# Building a Helical Binder for a Greasy Strand Surface with a Basic Rim

The target is a bacterial toxin 35 domain-containing protein from Bacillota, shown here as a stretch that may be one domain of it. The site poses a mixed chemical problem. Its middle is a run of strands offering oily side chains, which reward a binder that covers them with oily side chains of its own. Around them lie lysines, whose positive charge calls for acidic partners, and a glycine-containing loop that has little side chain to grip. A binder must satisfy both kinds of surface at once.

Everything below comes from computation: no binder described here has been made or tested, so the structures are models and the effects on binding are predictions.

Target sequence: MPSSKVHDAIGKLNSNQIKHIINGSKKSNHQWEKLVPDKNWGKIKEIIIDVMHNGADIPYKSVSSRVKMVNGQLVQVTYKKLPDGTIRISDAWVK

The binder is a 69-residue helical minibinder, and it begins as the first parent sequence.

Starting sequence: DSEEEEDEEIERFLRKLFREFLREERKSGKKNPELRRAVLEFLSDAAEEASNPELKQFIRELLEQVKKA

Predicted complex (target, then binder):
């Protein structure tokens, strides 16, 4: 995955999207405290970038997904590849 | 790249994932039920989503190895 596309995708996340990635929903805790005890976005963002660069594209429902093991935890990032080739990160969590 | 080449990359990743799973449990000296559950759930989902029957069978065999590990 090209670095500039990943950085652009991260830069387009708004505060509500970042909050959802960090905390998840009432139905699904994203468990980021397992890797980042204080849930600092800067550190979570670095992990997401690592997964997008070094992870593997793995089938996941009807969306694009990259997965990597990070310090003994399985991390998944879902994204969309738009027709113009840009990328939008949809979600990310520790499984 | 070709679908066959993509499937081979997936297989290599999944073999690496299994080795990392085993290494993590050996490092701690005991089973890790949370990691085991996450890996089992991931492999089950991946097997269901794979369209290539050879890849699907590979994933299901790996799933059984995790169950027995």
């Amino acid at each position: 995955m090209p670095s500039s596309k990943v950085h652009d995708a991260i830069g387009k996340l708004n505060s509500n999207q970042i909050k959802h990635i960090i905390n998840g929903s009432k139905k699904s805790n994203h468990q980021w405290e397992k890797l980042v005890p204080d849930k600092n976005w800067g550190k979570i963002k670095e992990i997401i970038i690592d997964v997008m660069h070094n992870g593997a594209d793995i089938p996941y429902k009807s969306v694009s997904s990259r997965v990597k093991m990070v310090n003994g935890q399985l991390v998944q990032v879902t994204y969309k590849k738009l027709p113009d080739g840009t990328i939008r990160i949809s979600d990310a969590w520790v499984k | 790249d070709s679908e066959e080449e993509e499937d081979e990359e997936i297989e290599r990743f999944l073999r690496k994932l299994f080795r990392e799973f085993l290494r993590e449990e050996r490092k701690s000296g005991k089973k890790n039920p949370e990691l085991r559950r996450a890996v089992l759930e991931f492999l089950s989902d991946a097997a269901e989503e794979a369209s290539n029957p050879e890849l699907k069978q590979f994933i299901r065999e790996l799933l059984e190895q995790v169950k027995k590990a």

In the starting model, helix 1 of the binder lays I10 and F13 on the target's I58, with F13 also reaching A56, V67 and K68. L17 and E20 rest on M69, and E24 on G72. From helix 2, L35 covers M69, F42 spans I58, V67, L74 and K95, and A38 sits against K95. E34 forms a salt bridge with K34, while E49 meets P59 and Y60 and hydrogen-bonds to the backbone of K61. Each design below changes the current parent sequence and replaces it only if it is predicted to be better.

## I10->W, E34->L, A38->F, E49->D

Predicted affinity falls steeply for this design, and the parent sequence stays. In the parent, I10 on helix 1 covers the target's I58, while on helix 2 E34 pairs with K34, A38 sits on K95 and E49 touches P59 and Y60. The model cannot place the new complex with confidence, so there are no new contacts to read. One likely contributor is E34->L, which removes the negative charge facing K34, but four mutations arrive together and none can be singled out.

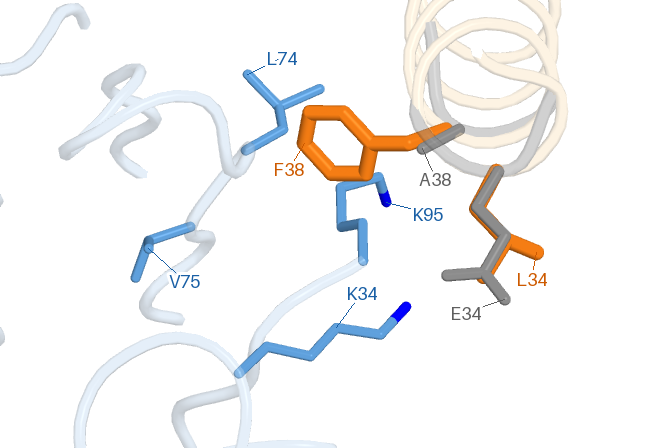
A38->F and E34->L laid onto the parent's pose, with old side chains gray, new ones orange and the target's K34, L74, V75 and K95 blue. These views use one predicted model apiece and draw its polar contacts as dashes; the text follows the consensus of the predictions, so the two can differ.

## A46->Q, E49->T

This design is superior by the computed score and becomes the new parent sequence. Both mutations are on helix 2. Q46 grazes the target's I58 and P59, where A46 grazed only I58. T49 has no steady contact, so E49's packing on P59 and Y60 and its hydrogen bond to the backbone of K61 disappear. On helix 1, L17 also loosens its hold on M69. The contacts, mostly losses, do not explain the predicted gain.

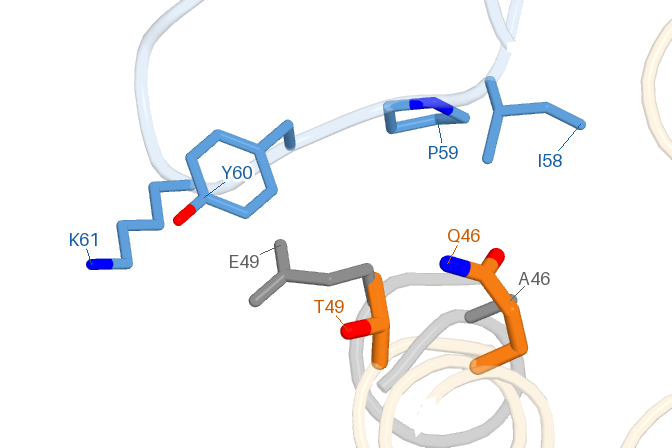
E49->T and A46->Q beside the target's I58, P59, Y60 and K61.

## F13->Y, L17->I, Q46->R

Together, these mutations are predicted to be highly damaging, and the parent sequence is kept. On helix 1, F13 covers the target's A56, I58 and V67; Y13 keeps the first two but loses V67. L17 lightly touches M69 and L74, and I17 only L74. On helix 2, R46 rests more firmly on I58 than Q46 did. Tyrosine's polar hydroxyl may suit this oily patch poorly, though the other two mutations could share the blame.

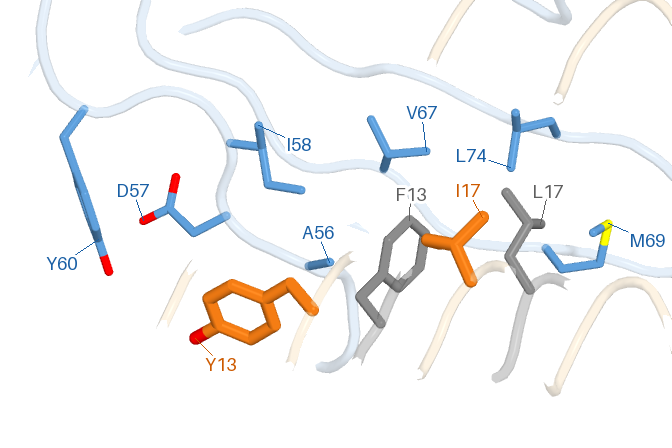
F13->Y and L17->I near the target's A56, D57, I58, Y60, V67, M69 and L74.

## L35->P

This single mutation is expected to hurt badly, so the parent sequence is unchanged. L35, on helix 2, covers the target's M69, whereas P35 sits on G72 instead. R37 gains a hydrogen bond to the backbone of K95, but E20 on helix 1 loses M69. The likely cost is that an oily contact with M69 is traded for one with a glycine, which has no side chain to cover. Because nothing else changed, the predicted loss belongs to this mutation.

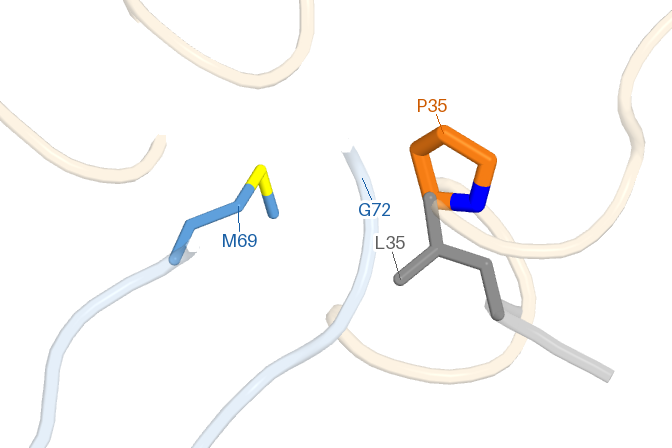
L35->P beside the target's M69 and G72.

## E9->R, L17->V, F42->L

Predicted affinity rises, and this design becomes the parent sequence. On helix 1, R9 lightly touches the target's D57, where E9 had no steady contact, and V17 settles on L74. On helix 2, L42 makes only light contact with I58, L74 and K95, less than F42 did. Elsewhere, I10 now rests on P59, and Q46 packs on I58 and hydrogen-bonds to the backbone of P59. Exchanging E9's negative charge for a positive one near acidic D57 may help, but the three contributions cannot be separated.

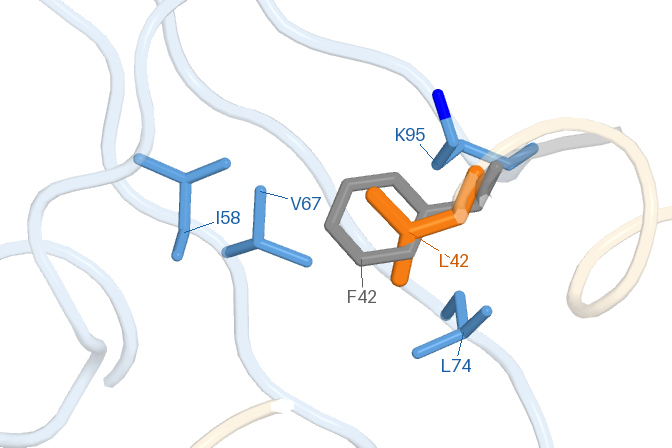
F42->L beside the target's I58, V67, L74 and K95.

## E34->D, L35->V

The pair is predicted to be harmful, and the parent sequence stays. Both positions are on helix 2. D34 preserves the salt bridge with the target's K34, so the charge pairing survives. V35 moves from light contact with M69 and G72 to equally light contact with G72 and Q73. Valine's smaller oily side chain probably covers M69 less well, although E34->D may also carry part of the cost.

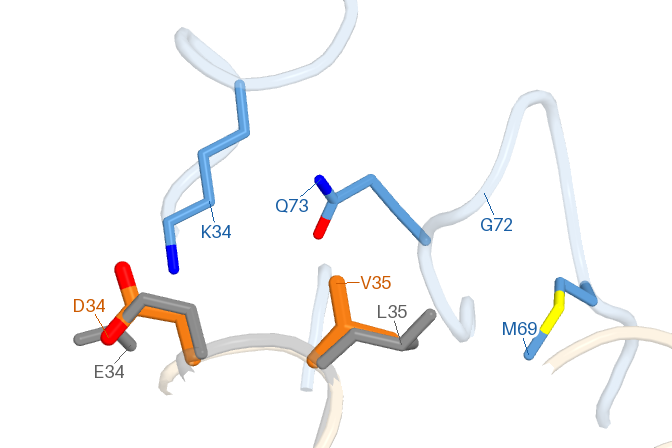
L35->V and E34->D near the target's K34, M69, G72 and Q73.

## K16->Q

This mutation is predicted to be harmless, leaving affinity about where it was, and it is not carried forward. K16 on helix 1 has no steady contact with the target, and neither does Q16. With no contact at stake, losing the lysine's positive charge apparently matters little in this pose.

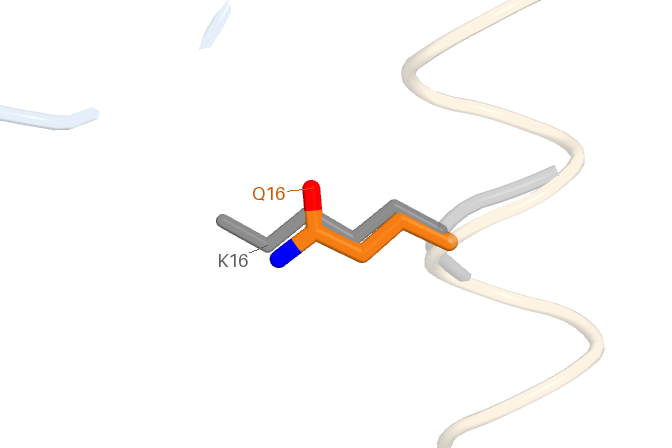
K16->Q on helix 1, with no target residue close enough to be drawn.

## F21->I, E24->V

By the computed score this design is inferior, and the parent sequence remains. Both positions are on helix 1. F21 grazes the target's M69, a touch that I21 loses, and E24's packing on G72 thins to a light contact with V24. V17 also leaves L74. Against this, I10 gains I58 and V39 gains L74. The smaller I21 may simply fall short of M69, but the mixture of gains and losses gives no clean account.

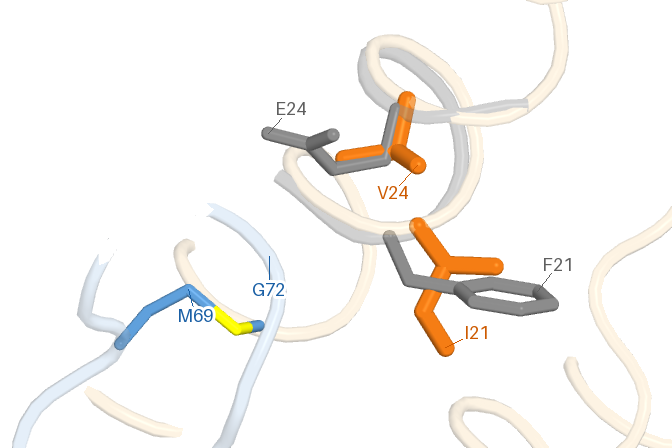
E24->V and F21->I beside the target's M69 and G72.

## E20->L, V39->K

Taken together, the two mutations are predicted to be severely damaging, and the parent sequence is retained. E20 on helix 1 rests on the target's M69, while V39 on helix 2 lightly touches L74. The new complex has no trustworthy placement, so the fate of either contact is unknown. Lysine at 39 would bring a charge near oily L74, a plausible problem that this pairing cannot isolate.

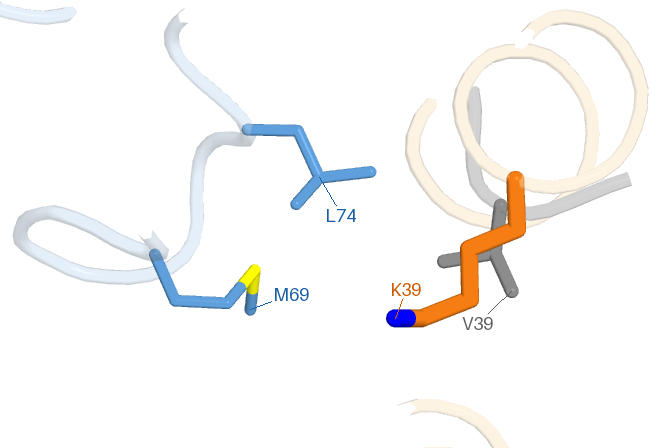
V39->K near the target's M69 and L74.

## F13->I, L35->S

Predicted affinity drops sharply, and the parent sequence holds its place. On helix 1, I13 still covers the target's A56 and I58 but loses the V67 contact that F13 had. On helix 2, S35 touches M69 and G72 as lightly as L35 did. V17 leaves L74, while R9 hydrogen-bonds to the backbone of D57 and E41 forms a salt bridge with K95. Small, polar serine is a poor match for oily M69, which may outweigh those gains, but F13->I is not cleared.

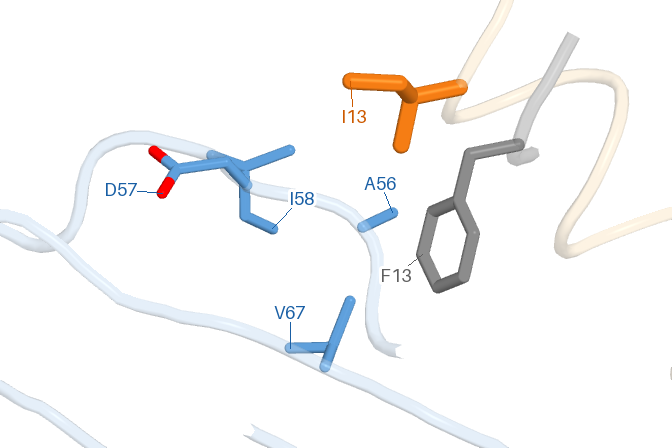
F13->I near the target's A56, D57, I58 and V67.

## E20->D

This mutation is tolerated, with essentially no predicted change, and the parent sequence is kept. E20 on helix 1 rests on the target's M69, and D20 does the same. Aspartate is one carbon shorter but carries the same negative charge, which probably explains why so little changes.

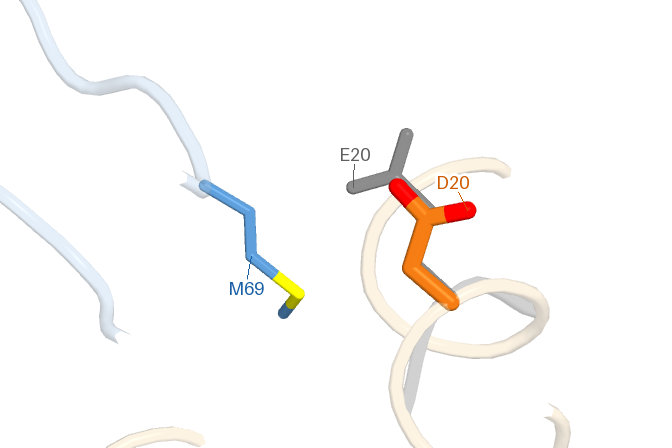
E20->D beside the target's M69.

## I10->L, F13->Y, R37->Y

This trio is expected to hurt a great deal, so the parent sequence stands. On helix 1, I10 rests on the target's P59, while L10 only brushes I58 and P59. Y13 covers A56 and D57, giving up I58 and V67, and V17 also loses L74. On helix 2, R37 lies near K34, a pairing of like charges; Y37 removes it but finds no steady contact of its own. Tyrosine's added polarity at 13 may again be unwelcome, though its share cannot be measured here.

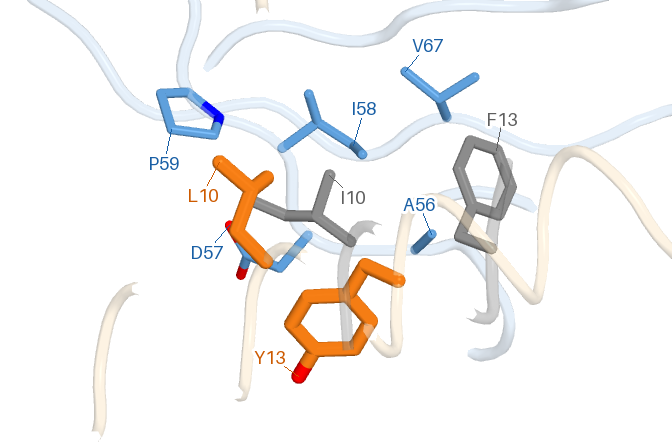
F13->Y and I10->L near the target's A56, D57, I58, P59 and V67.

## L35->R, R37->D, A38->Q, L42->I

The combination is predicted to be strongly harmful, and the parent sequence survives. All four positions are on helix 2: L35 lightly touches the target's M69 and G72, R37 lies near K34, A38 sits on K95, and L42 grazes I58, L74 and K95. The model reaches no reliable pose for the new design. R37->D would exchange a like charge near K34 for an opposite one, yet that does not rescue the set. A charged arginine in place of oily L35 is one plausible cause among several.

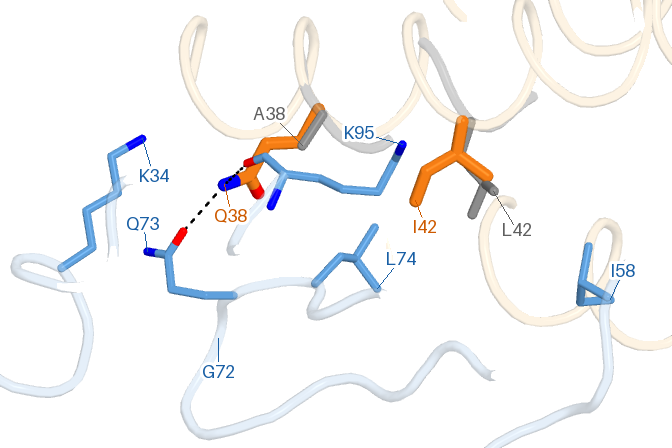
A38->Q and L42->I near the target's K34, I58, G72, Q73, L74 and K95.

## E24->W, L35->N

This design is far inferior by the computed score, and the parent sequence is unchanged. On helix 1, W24 covers both N71 and G72 of the target, where E24 covered only G72. On helix 2, L35's light touch on M69 and G72 gives way to a hydrogen bond from N35 to the backbone of G72. On paper these look like gains, so the contacts do not account for the result. Putting polar asparagine where an oily side chain met M69 may be part of it.

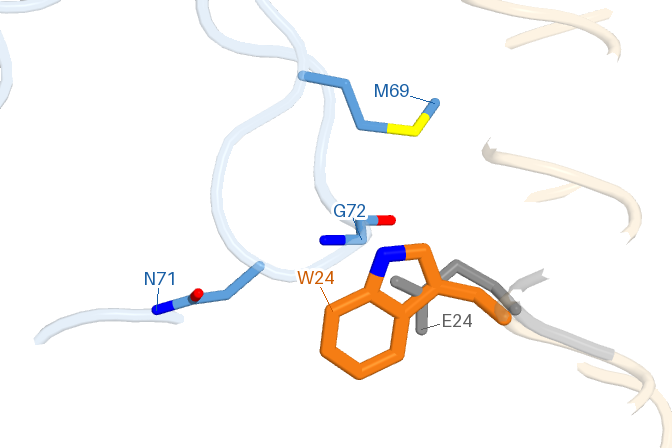
E24->W near the target's M69, N71 and G72.

## E20->Y, L35->A, A38->D, V39->F

Predicted affinity falls heavily, and the parent sequence remains. In the parent, E20 on helix 1 rests on the target's M69; on helix 2, L35 grazes M69 and G72, A38 sits on K95, and V39 grazes L74. No dependable pose emerges for the new design. D38 would place a negative charge near K95, but any benefit is not enough. Alanine at 35 offers little oily surface, one possible weakness among four simultaneous mutations.

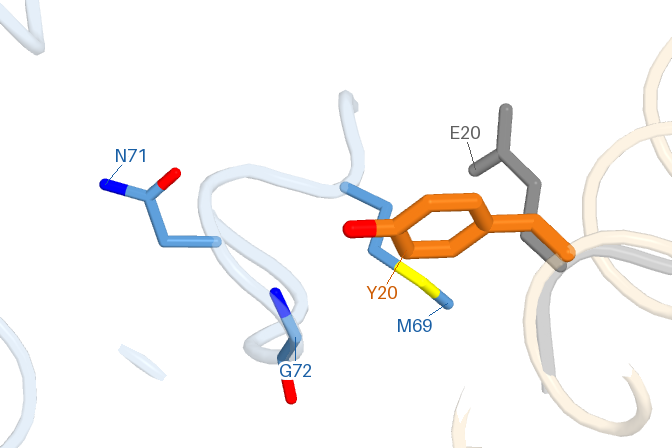
E20->Y laid onto the parent's pose, with the target's M69, N71 and G72.

## D7->A, K16->Q, D45->E, E61->D

As a set, these mutations are predicted to be advantageous, and the design becomes the new parent sequence. D7 and K16 on helix 1 and E61 on helix 3 have no steady contact with the target before or after mutation. The visible change is on helix 2, where E45 forms a salt bridge with K95 that D45 did not make. Glutamate's extra carbon plausibly provides the needed reach. K16->Q made little difference alone, but the other three were never separated.

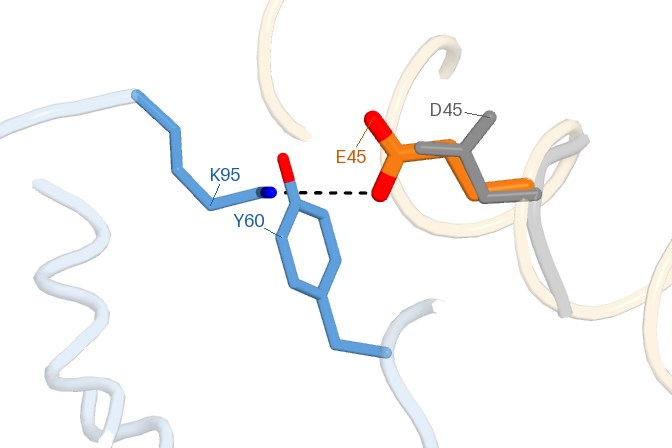
D45->E near the target's Y60 and K95.

## E20->Y, E24->W, E34->D, E45->K

This design is predicted to be much worse, and the parent sequence stays. On helix 1, E20 rests on the target's M69 and E24 on G72; on helix 2, E34 pairs with K34 and E45 with K95. The new complex cannot be placed with confidence. E45->K would set one lysine against another where a salt bridge had been, so charge repulsion is a reasonable suspect, though not the only one.

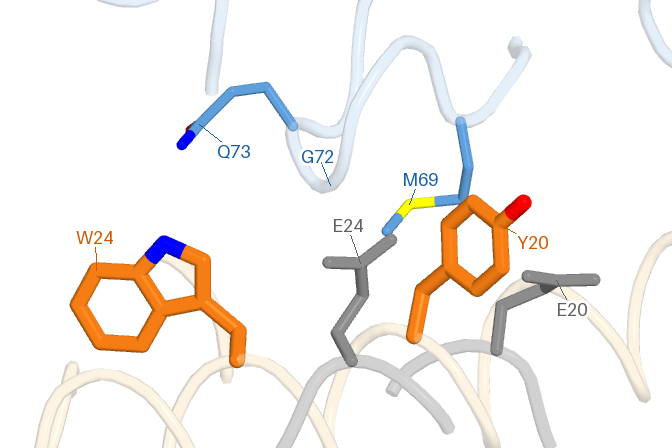
E20->Y and E24->W near the target's M69, G72 and Q73.

## F13->A

This lone mutation is expected to help, and it enters the parent sequence. F13 on helix 1 covers the target's A56, I58 and V67, whereas A13 keeps only A56. The whole pose shifts, however. L14 now rests on I58, and Q16 packs on A56 and hydrogen-bonds to the backbone of N54, while V17 loses L74. The smaller alanine probably lets the binder resettle so that its neighbors take over part of the work.

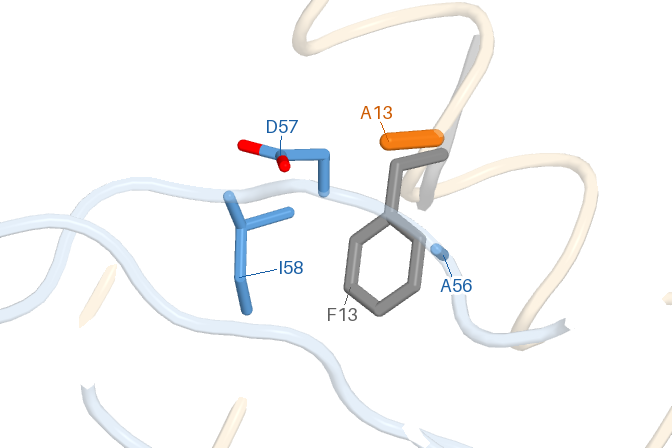
F13->A, with the old binder laid onto the new pose, near the target's A56, D57 and I58.

## The Best Design

The parent sequence now carries D7->A, E9->R, F13->A, K16->Q, L17->V, F42->L, D45->E, A46->Q, E49->T and E61->D. It is the best design overall, with predicted affinity far above that of the starting design, and its modelled interface is confident.

Best sequence: DSEEEEAERIERALRQVFREFLREERKSGKKNPELRRAVLELLSEQAETASNPELKQFIRDLLEQVKKA

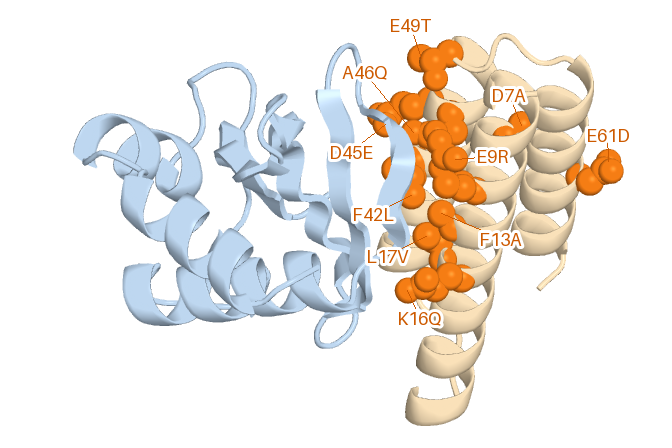
The whole complex, with the target pale blue, the binder pale orange and the side chains that differ from the start shown as orange spheres.

## What This Target Wants from a Binder

The predictions favor an oily core on helix 2. L35 covers the target's M69, G72, Q73 and L74, and L42 covers I58, V67, L74 and K95. Position 35 is the most demanding: proline alone is predicted to be very damaging, and valine, serine, asparagine, arginine and alanine all appear in designs that fare worse, though always with other mutations. At 42, leucine arrived in a favorable set, while isoleucine appeared only in an unfavorable one.

Acidic side chains suit the basic rim. E34 pairs with K34 and E45 with K95, and the design that reversed the charge at 45 did much worse, though in company. On helix 1, E20 rests on M69 and E24 on G72. Aspartate is tolerated at 20, while leucine or tyrosine there, and valine or tryptophan at 24, occur only in losing combinations.

Size matters along the rest of helix 1. Alanine at 13 is favored on its own evidence, and it leaves room for L14 on I58 and Q16 at N54 and A56. Tyrosine and isoleucine at 13 fared badly, but never alone. I10 rests on P59, and its replacements by tryptophan and leucine also failed only in company.

Small A38 fits against L74 and K95, and no design that replaced it did well. Q46 packs on I58 and P59 and hydrogen-bonds to the backbone of P59. The predictions therefore advise against polar or shape-breaking changes at 35, against positive charge facing K95, and against assuming that a larger side chain or an added contact means tighter binding.